The target is a CHCC-type zinc finger domain-containing protein from Pseudomonadota. Its site is a patch of loops and neighbouring strands, and the binder is an antibody Fv, a pair of heavy-chain and light-chain variable domains.

Target sequence, possibly one domain of the full protein: MAGALIPHFANDVGAERIFVGVKEFNCMGARAPFDHPHIYLDMGQDNQILCPYCSTLYIYDPRLKADESDPKNSLVSDAA

Starting design: VH: QVQLQESGPGLVKPSETLSLTCTVSGFSVKLHAHHWVRQAPGKGLEWLGVITGDGRTIYNTPFTSRLTISVDTSKNQFSLKLSSVTAADTAVYYCARIYRSILDHWGQGTLVTVSS VL: EIVLTQSPDFQSVTPKEKVTITCRASQSISSYLHWYQQKPDQSPKLLIKHASVLESGIPSRFSGSGSGTDFTLTINSLEAEDAATYYCQQIESLSVTFGQGTKLEIK

In silico complex, binder last:
């Protein structure tokens, strides 16, 4: 996770929450061209964080890998 | 149905603190970020700041020394305090929520007049 | 700080005319620009999101275009109910800026 692979997540379908396997990531809101400015989010000591642009609630699930999410389509495989 | 409603005194004396509350219904205040926006009579919209449901805030630069935005999840409310007001702070004050990058619901607005 | 400058500040127009309102950003904001309509004594109402996507329930005579620094709101065949003030808005780094507004009057 350190520097080389900071995953990007999007919430195209408007799910209330997205479960992720990392505590540091970028939120896009939706895939381009419907994205918001990409924002780095860090849960710190907490196990969840709300995106201030789109209000997506991200919840840390330690059973997920760093490149996984639930829903699975939330992970953005091309950061363009 | 999603609603936001501003409340508070409509008249505030110069140098005192303007205090407003936005009561939200139809959703939980902790699940959205919320904004305060004001509009002086006959003027344009001016953004004041944002708070997330977990209490993180960002204020517009001119207001950073005078503005406090807070959230009370038990009352499903968020609030604005603006200290040391002058006549320039006379405006209609709106609360709004953000969803999917859009200020999608706004309160009806409340006029606050700063006058002796 | 990103400044949004609208043009014109005011325009008096006849129904059924085509109206064009512009918004220029002081630096590139990609397509992170939204348009609002505000009628007298009302809260602002979203018209166009992401520069060009029409909000649900908004008449098709409204359209938006642009990216980067130059954006346009177009009203094809203006109707009397379109008399209002129009604002562009951006949200970069969680900091919101509105344009100064464009007031349309119908005669």
């Amino acid at each position: 996770m350190a520097g080389a692979l900071i995953p990007h997540f999007a919430n195209d379908v408007g799910a209330e929450r997205i479960f992720v396997g990392v505590k540091e990531f970028n939120c896009m809101g939706a895939r381009a061209p419907f994205d918001h400015p990409h924002i780095y989010l860090d849960m710190g000591q907490d196990n969840q964080i709300l995106c201030p642009y789109c209000s997506t609630l991200y919840i840390y699930d330690p059973r997920l890998k760093a490149d996984e999410s639930d829903p699975k389509n939330s992970l953005v495989s091309d950061a363009a | 149905q999603v609603q936001l409603q501003e409340s508070g005194p409509g008249l505030v004396k110069p140098s005192e603190t303007l205090s407003l509350t936005c009561t939200v219904s139809g959703f939980s205040v902790k699940l959205h970020a919320h904004h305060w926006v004001r509009q002086a009579p006959g003027k344009g919209l001016e953004w004041l700041g944002v708070i997330t449901g977990d209490g993180r805030t960002i204020y517009n630069t001119p207001f950073t020394s005078r503005l406090t935005i807070s959230v009370d999840t038990s009352k499903n409310q968020f609030s604005l305090k603006l200290s040391s007001v002058t006549a320039a702070d006379t405006a209609v004050y709106y609360c709004a929520r953000i969803y999917r990058s859009i200020l999608d619901h706004w309160g009806q607005g409340t006029l606050v007049t700063v006058s002796s | 700080e990103i400044v949004l400058t609208q043009s014109p500040d005011f325009q008096s127009v006849t129904p059924k005319e085509k109206v064009t309102i512009t918004c220029r950003a002081s630096q590139s904001i990609s397509s992170y620009l939204h348009w609002y309509q505000q009628k007298p004594d009302q809260s602002p109402k979203l018209l166009i999101k992401h520069a060009s996507v029409l909000e649900s329930g908004i008449p098709s005579r409204f359209s938006g275009s642009g990216s980067g620094t130059d954006f346009t709101l177009t009203i094809n065949s203006l109707e009397a109910e379109d008399a209002a003030t129009y604002y562009c808005q951006q949200i970069e780094s969680l900091s919101v800026t509105f344009g100064q507004g464009t007031k349309l009057e119908i005669k």

Every structure and effect here is a model's prediction, with no experiment behind it. Residues are numbered sequentially along each chain, not by an antibody scheme. Each mutant is built on and compared with the baseline, the best design so far.

We begin with heavy-chain Tyr99Arg in CDR-H3, where the tyrosine grazes target Gly14, Cys54 and Ser55. Predicted binding is weaker. The mutant cannot be placed reliably on the target, but a second positive charge beside heavy-chain Arg100 may be unwelcome.

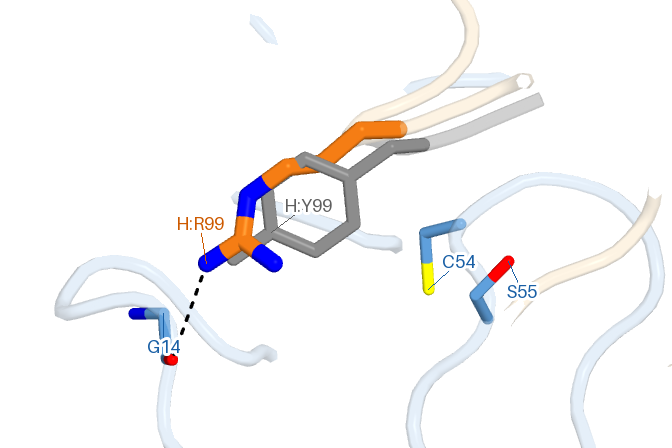
Heavy-chain Tyr99Arg, with the old side chain in gray, the new one in orange, and target Gly14, Cys54 and Ser55 in blue. The close-ups each come from a single predicted structure, whose polar contacts are dashed; the description keeps to bonds found in a majority of the models.

Next door, heavy-chain Ile98Leu changes a residue that rests against target Tyr53 and hydrogen-bonds through its backbone to target Ser55. The predicted effect is positive, and this becomes the baseline. Leucine keeps the Tyr53 contact, while hydrogen bonding to Ser55 passes from heavy-chain positions 33 and 98 to heavy-chain Leu31 and His32. Moving the side chain's branch away from the backbone may let the loops settle differently.

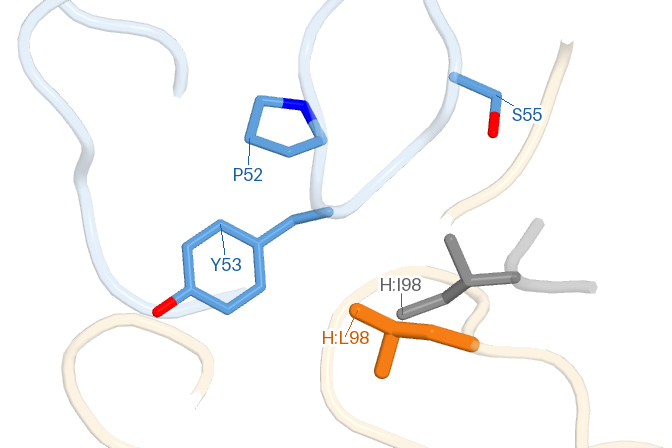
Heavy-chain Ile98Leu beside target Pro52, Tyr53 and Ser55.

In CDR-L3, light-chain Glu92Met replaces a glutamate that only brushes target Tyr53. The edit is predicted to be damaging. Methionine does reach target Pro37, so the contacts don't explain the loss; perhaps this spot prefers a charged, well-hydrated residue.

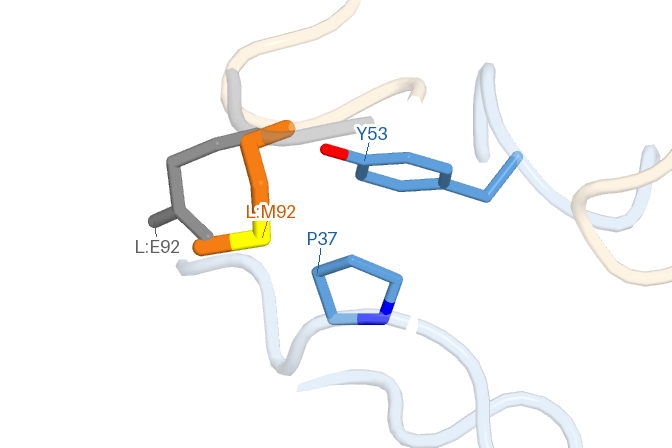
Light-chain Glu92Met with target Pro37 and Tyr53.

Light-chain Tyr32Phe takes the hydroxyl off a CDR-L1 tyrosine that lies against target Asp35, His36 and Pro37 and hydrogen-bonds to the first two. It is predicted to be tolerated, and the baseline stays. Phenylalanine loses the bonds but keeps the packing, suggesting that the ring matters more than its hydroxyl.

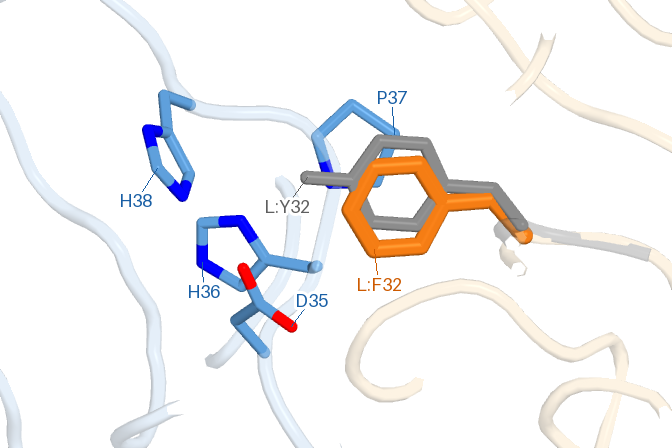
Light-chain Tyr32Phe beside target Asp35, His36, Pro37 and His38.

Light-chain Glu92Leu returns to the glutamate at the edge of target Tyr53. Predicted binding weakens. Leucine meets target Pro37 and its backbone bonds to Tyr53, while light-chain Ser93 loses its own bond there. As with methionine, extra hydrophobic contact may not repay the loss of the charge.

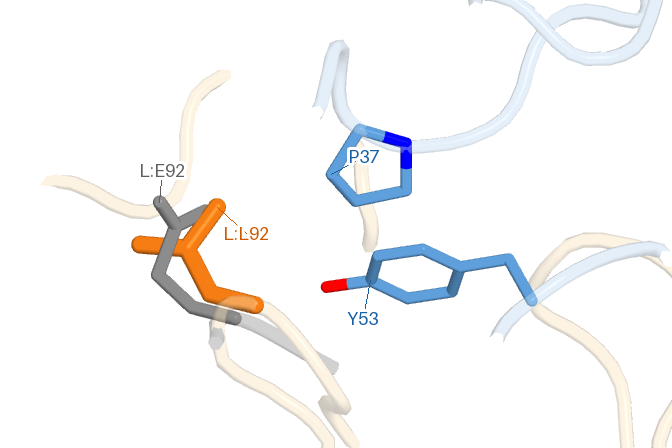
Light-chain Glu92Leu with target Pro37 and Tyr53.

In CDR-H2, heavy-chain Thr52Lys lengthens a side chain that sits against target Pro52. Predicted binding is about the same, so threonine stays. Lysine touches the same proline, and its carbon stem probably offers an equivalent surface.

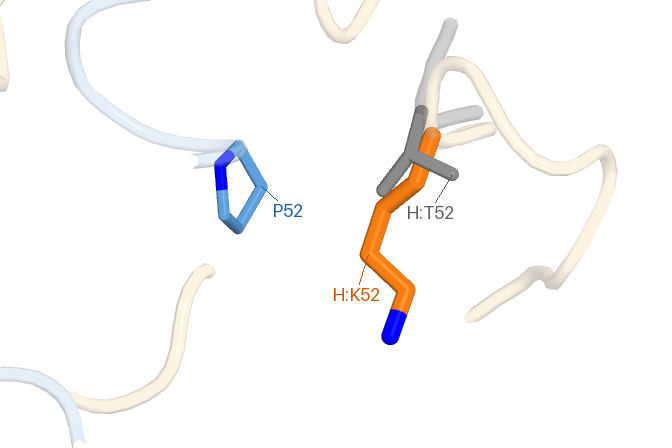
Heavy-chain Thr52Lys next to target Pro52.

Light-chain Leu94Trp enlarges a CDR-L3 residue that nestles against target Pro52 and Tyr53, with a backbone hydrogen bond to the latter. The predicted effect is strongly negative. No dependable bound arrangement emerges, possibly because the indole is too big for the space leucine fills.

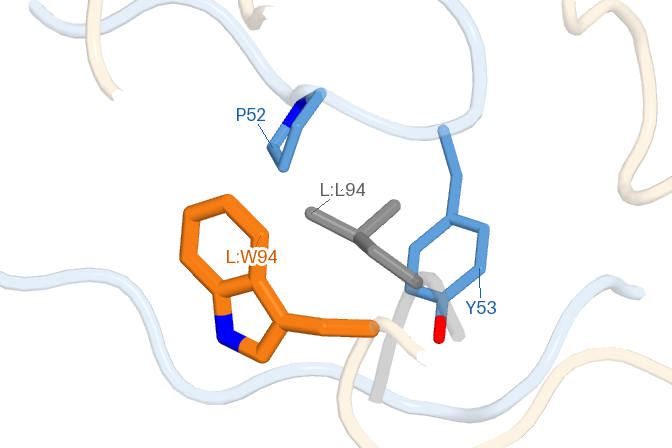
Light-chain Leu94Trp laid onto the baseline's pose, with target Pro52 and Tyr53.

The next mutant combines heavy-chain His32Gln and Leu98Ile with light-chain Tyr32Asp. The histidine bonds to target Ser55, the leucine touches target Tyr53, and the tyrosine covers target Asp35 to Pro37. Predicted binding is much weaker, and the complex is too uncertain to read contacts from. Swapping a ring for a negative charge near target Asp35 could hurt, as could undoing the earlier leucine edit, but the effects cannot be separated.

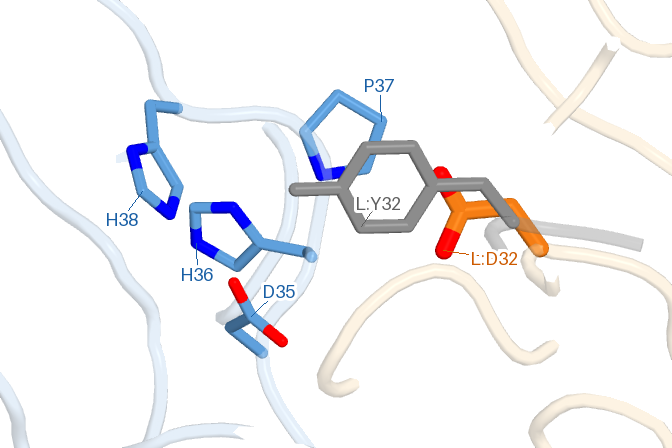
Light-chain Tyr32Asp beside target Asp35, His36, Pro37 and His38.

Heavy-chain Tyr99Lys replaces a ring that, in this baseline, leans on target Cys54. The predicted effect is negative. Lysine gives up that contact and merely skims target Tyr53. Together with the arginine mutant, this suggests that long, positive side chains suit the position poorly.

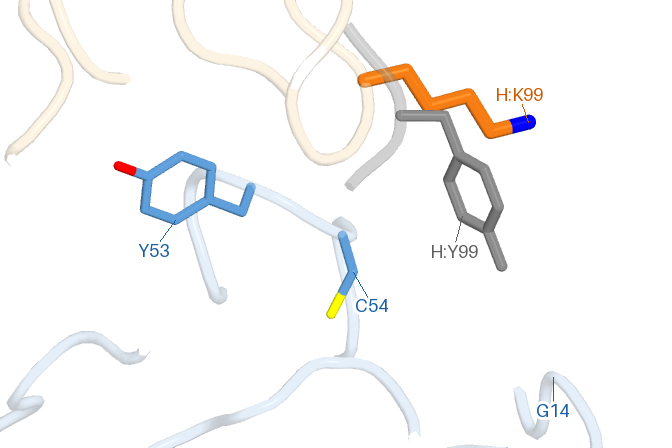
Heavy-chain Tyr99Lys with target Gly14, Tyr53 and Cys54.

Heavy-chain Lys30Pro comes together with light-chain Ile91Val and Val96Phe. The lysine grazes target Leu50, the isoleucine sits against target Tyr53, and the valine has no lasting target contact. The combination is predicted to be advantageous, and all three edits enter the baseline. Light-chain Phe96 now presses on Tyr53 as the smaller Val91 recedes, while heavy-chain Pro30 still only grazes Leu50. An aromatic partner for the target's tyrosine is a plausible source of the gain, though this mutant isolates no single edit.

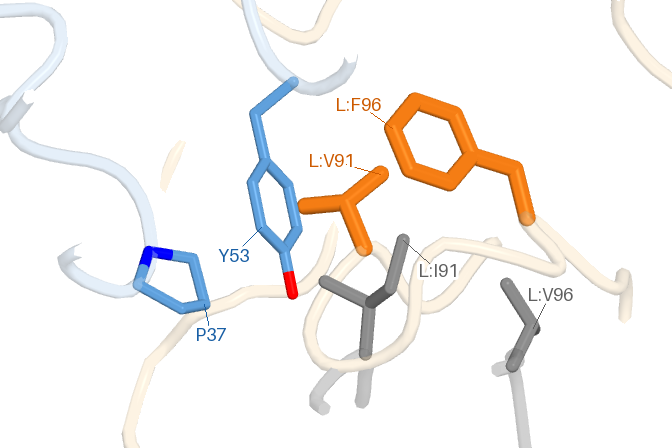
Light-chain Ile91Val and Val96Phe with target Pro37 and Tyr53.

Another mutant joins heavy-chain Arg100Asn and Ser101Asp with light-chain Val53Met. The arginine hydrogen-bonds to the target backbone at Asn11, Asp12 and Cys54, the serine does so at Tyr53, and the valine touches target Phe34. Predicted binding is far weaker. The antibody shifts and those bonds vanish, leaving both new heavy-chain residues against target His36, while methionine keeps the Phe34 contact. Losing CDR-H3's hold on the target backbone is a likely cause.

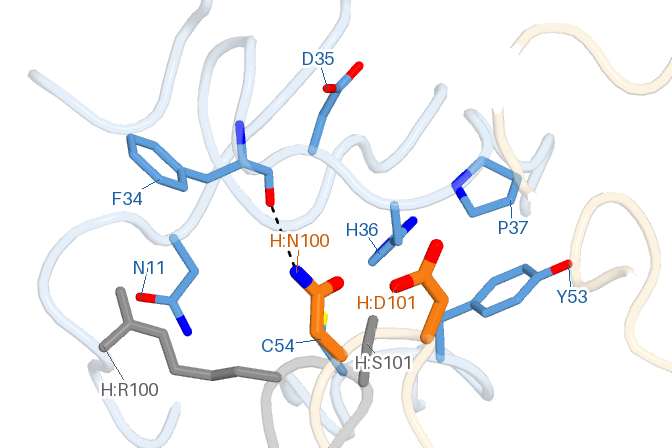
Heavy-chain Arg100Asn and Ser101Asp among target residues including Asn11, His36, Pro37, Tyr53 and Cys54.

Heavy-chain Pro30Lys restores the starting residue where proline makes only glancing contact with target Leu50. Predicted binding is stronger, making this the baseline. Lysine touches Leu50 just as lightly, so contacts offer no explanation. The result does suggest that the earlier three-edit gain came from the light-chain pair.

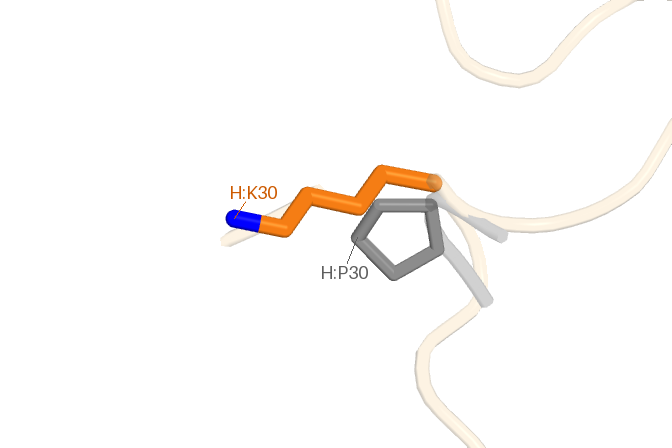
Heavy-chain Pro30Lys, with no target residue near enough to be drawn.

Heavy-chain His32Lys and Tyr99Asn are tried alongside light-chain Tyr32Leu. In the baseline, the histidine touches target Ser55, the heavy-chain tyrosine bonds to the backbone of target Gly14, and the light-chain tyrosine covers target His36 and Pro37. The set is predicted to be severely damaging. Lysine still meets Ser55, but asparagine loses the Gly14 bond and leucine reaches only Pro37. The missing light-chain ring may contribute, though any of the edits could share the blame.

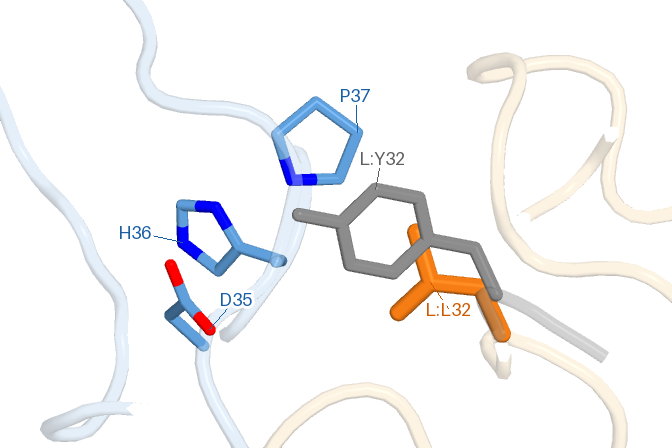
Light-chain Tyr32Leu beside target Asp35, His36 and Pro37.

Heavy-chain Arg100Trp changes a residue that bonds to the target backbone at Asp12 through its side chain and at Cys54 through its main chain. The predicted effect is large and negative. Tryptophan keeps the Cys54 bond and spreads across target Asn11 to Gly14, but loses the bond to Asp12. This loop, with its acidic residue and backbone carbonyls, probably suits a flexible, positive hydrogen-bond donor better than a broad ring.

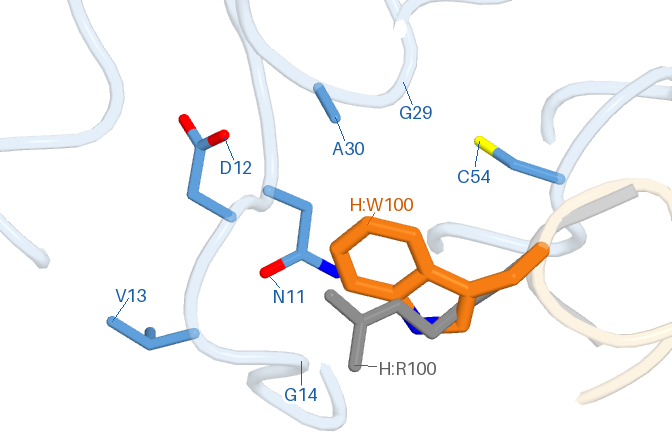
Heavy-chain Arg100Trp with target residues including Asn11, Asp12, Val13, Gly14 and Cys54.

Heavy-chain Leu98Phe puts a ring where leucine touches target Tyr53 and now makes a backbone bond to target Ser55. Predicted binding becomes much weaker. Phenylalanine contacts target Pro52 as well as Tyr53, but the Ser55 bond is gone. Its bulk may push the loop out of position.

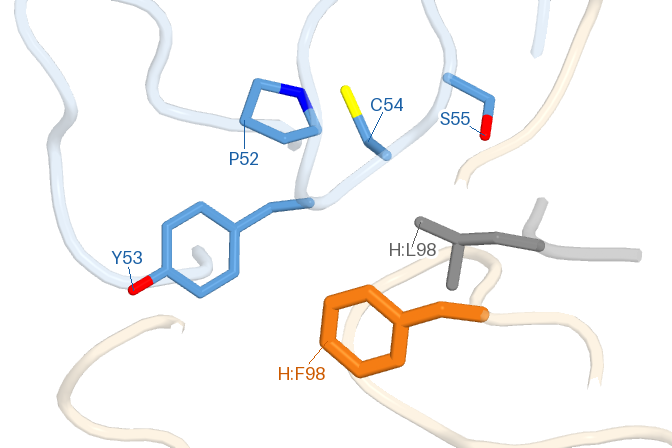
Heavy-chain Leu98Phe beside target Pro52, Tyr53, Cys54 and Ser55.

Heavy-chain Tyr99Ala trims away the side chain that bonds to the backbone of target Gly14. The predicted effect is neutral, and the baseline keeps tyrosine. Alanine only brushes target Cys54 and Ser55, and heavy-chain Arg100 loses its bond to target Asp12. The ring seems dispensable, so the trouble with arginine and lysine here probably lies in what they add.

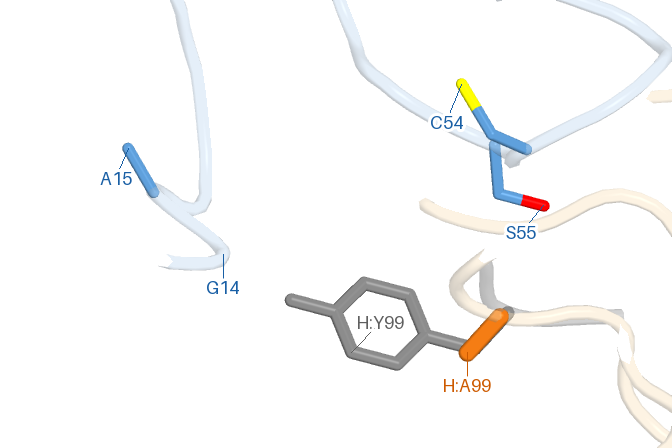
Heavy-chain Tyr99Ala with target Gly14, Ala15, Cys54 and Ser55.

Light-chain Phe96Tyr adds a hydroxyl to the ring resting on target Tyr53. This edit is predicted to be highly damaging. The new tyrosine hydrogen-bonds to the backbone of target Pro52 but no longer lies against Tyr53. Accommodating the polar group may cost the ring its close fit.

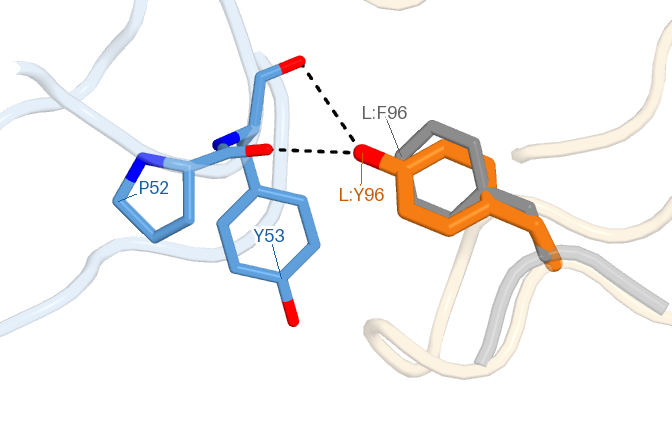
Light-chain Phe96Tyr next to target Pro52 and Tyr53.

Light-chain Leu94Trp is tried on the current baseline, where leucine still contacts target Pro52 and Tyr53. Predicted binding is again far weaker, with no trustworthy placement on the target. The same result in two backgrounds supports a size limit here.

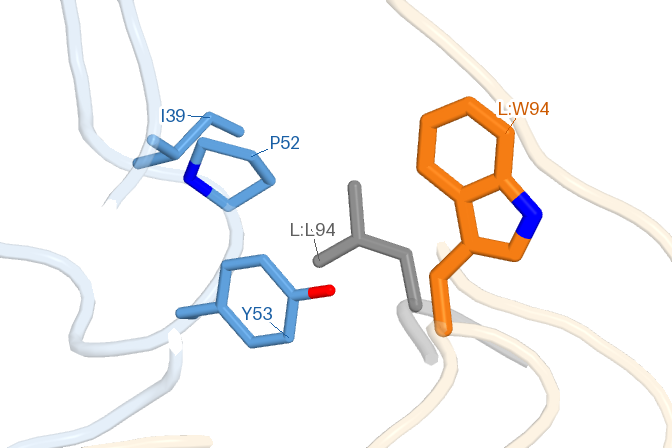
Light-chain Leu94Trp with target Ile39, Pro52 and Tyr53.

The best design in the series carries heavy-chain Ile98Leu and light-chain Ile91Val and Val96Phe. Its predicted binding is far stronger than the starting design's, with moderate confidence in the modelled interface.

Its sequence is: VH: QVQLQESGPGLVKPSETLSLTCTVSGFSVKLHAHHWVRQAPGKGLEWLGVITGDGRTIYNTPFTSRLTISVDTSKNQFSLKLSSVTAADTAVYYCARLYRSILDHWGQGTLVTVSS VL: EIVLTQSPDFQSVTPKEKVTITCRASQSISSYLHWYQQKPDQSPKLLIKHASVLESGIPSRFSGSGSGTDFTLTINSLEAEDAATYYCQQVESLSFTFGQGTKLEIK

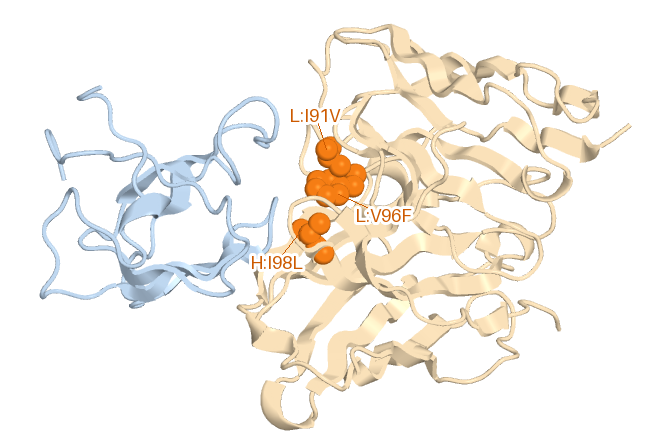
The whole final complex, with the target in pale blue, the binder in pale orange, and side chains that differ from the start as orange spheres.

So what does this target want from a binder? The predictions favor a closely fitted, nonpolar surround for target Pro52 and Tyr53: leucines at heavy-chain 98 and light-chain 94, and phenylalanine at light-chain 96, paired with valine at light-chain 91. They also favor a CDR-H3 that hydrogen-bonds to the target backbone through heavy-chain Arg100 and Ser101, and probably an aromatic ring at light-chain 32 over target His36 and Pro37, where tyrosine and phenylalanine both serve. There is some freedom at heavy-chain 52, which accepts lysine, and at heavy-chain 99, which accepts alanine.

The predictions argue against bulky rings at heavy-chain 98 and 100 or light-chain 94, a ring hydroxyl at light-chain 96, and long, positive side chains at heavy-chain 99. They prefer lysine to proline at heavy-chain 30, and glutamate to hydrophobic residues at light-chain 92. Several mutants touch more of the target yet fare worse, so the size and polarity of each side chain appear to matter more than added contact.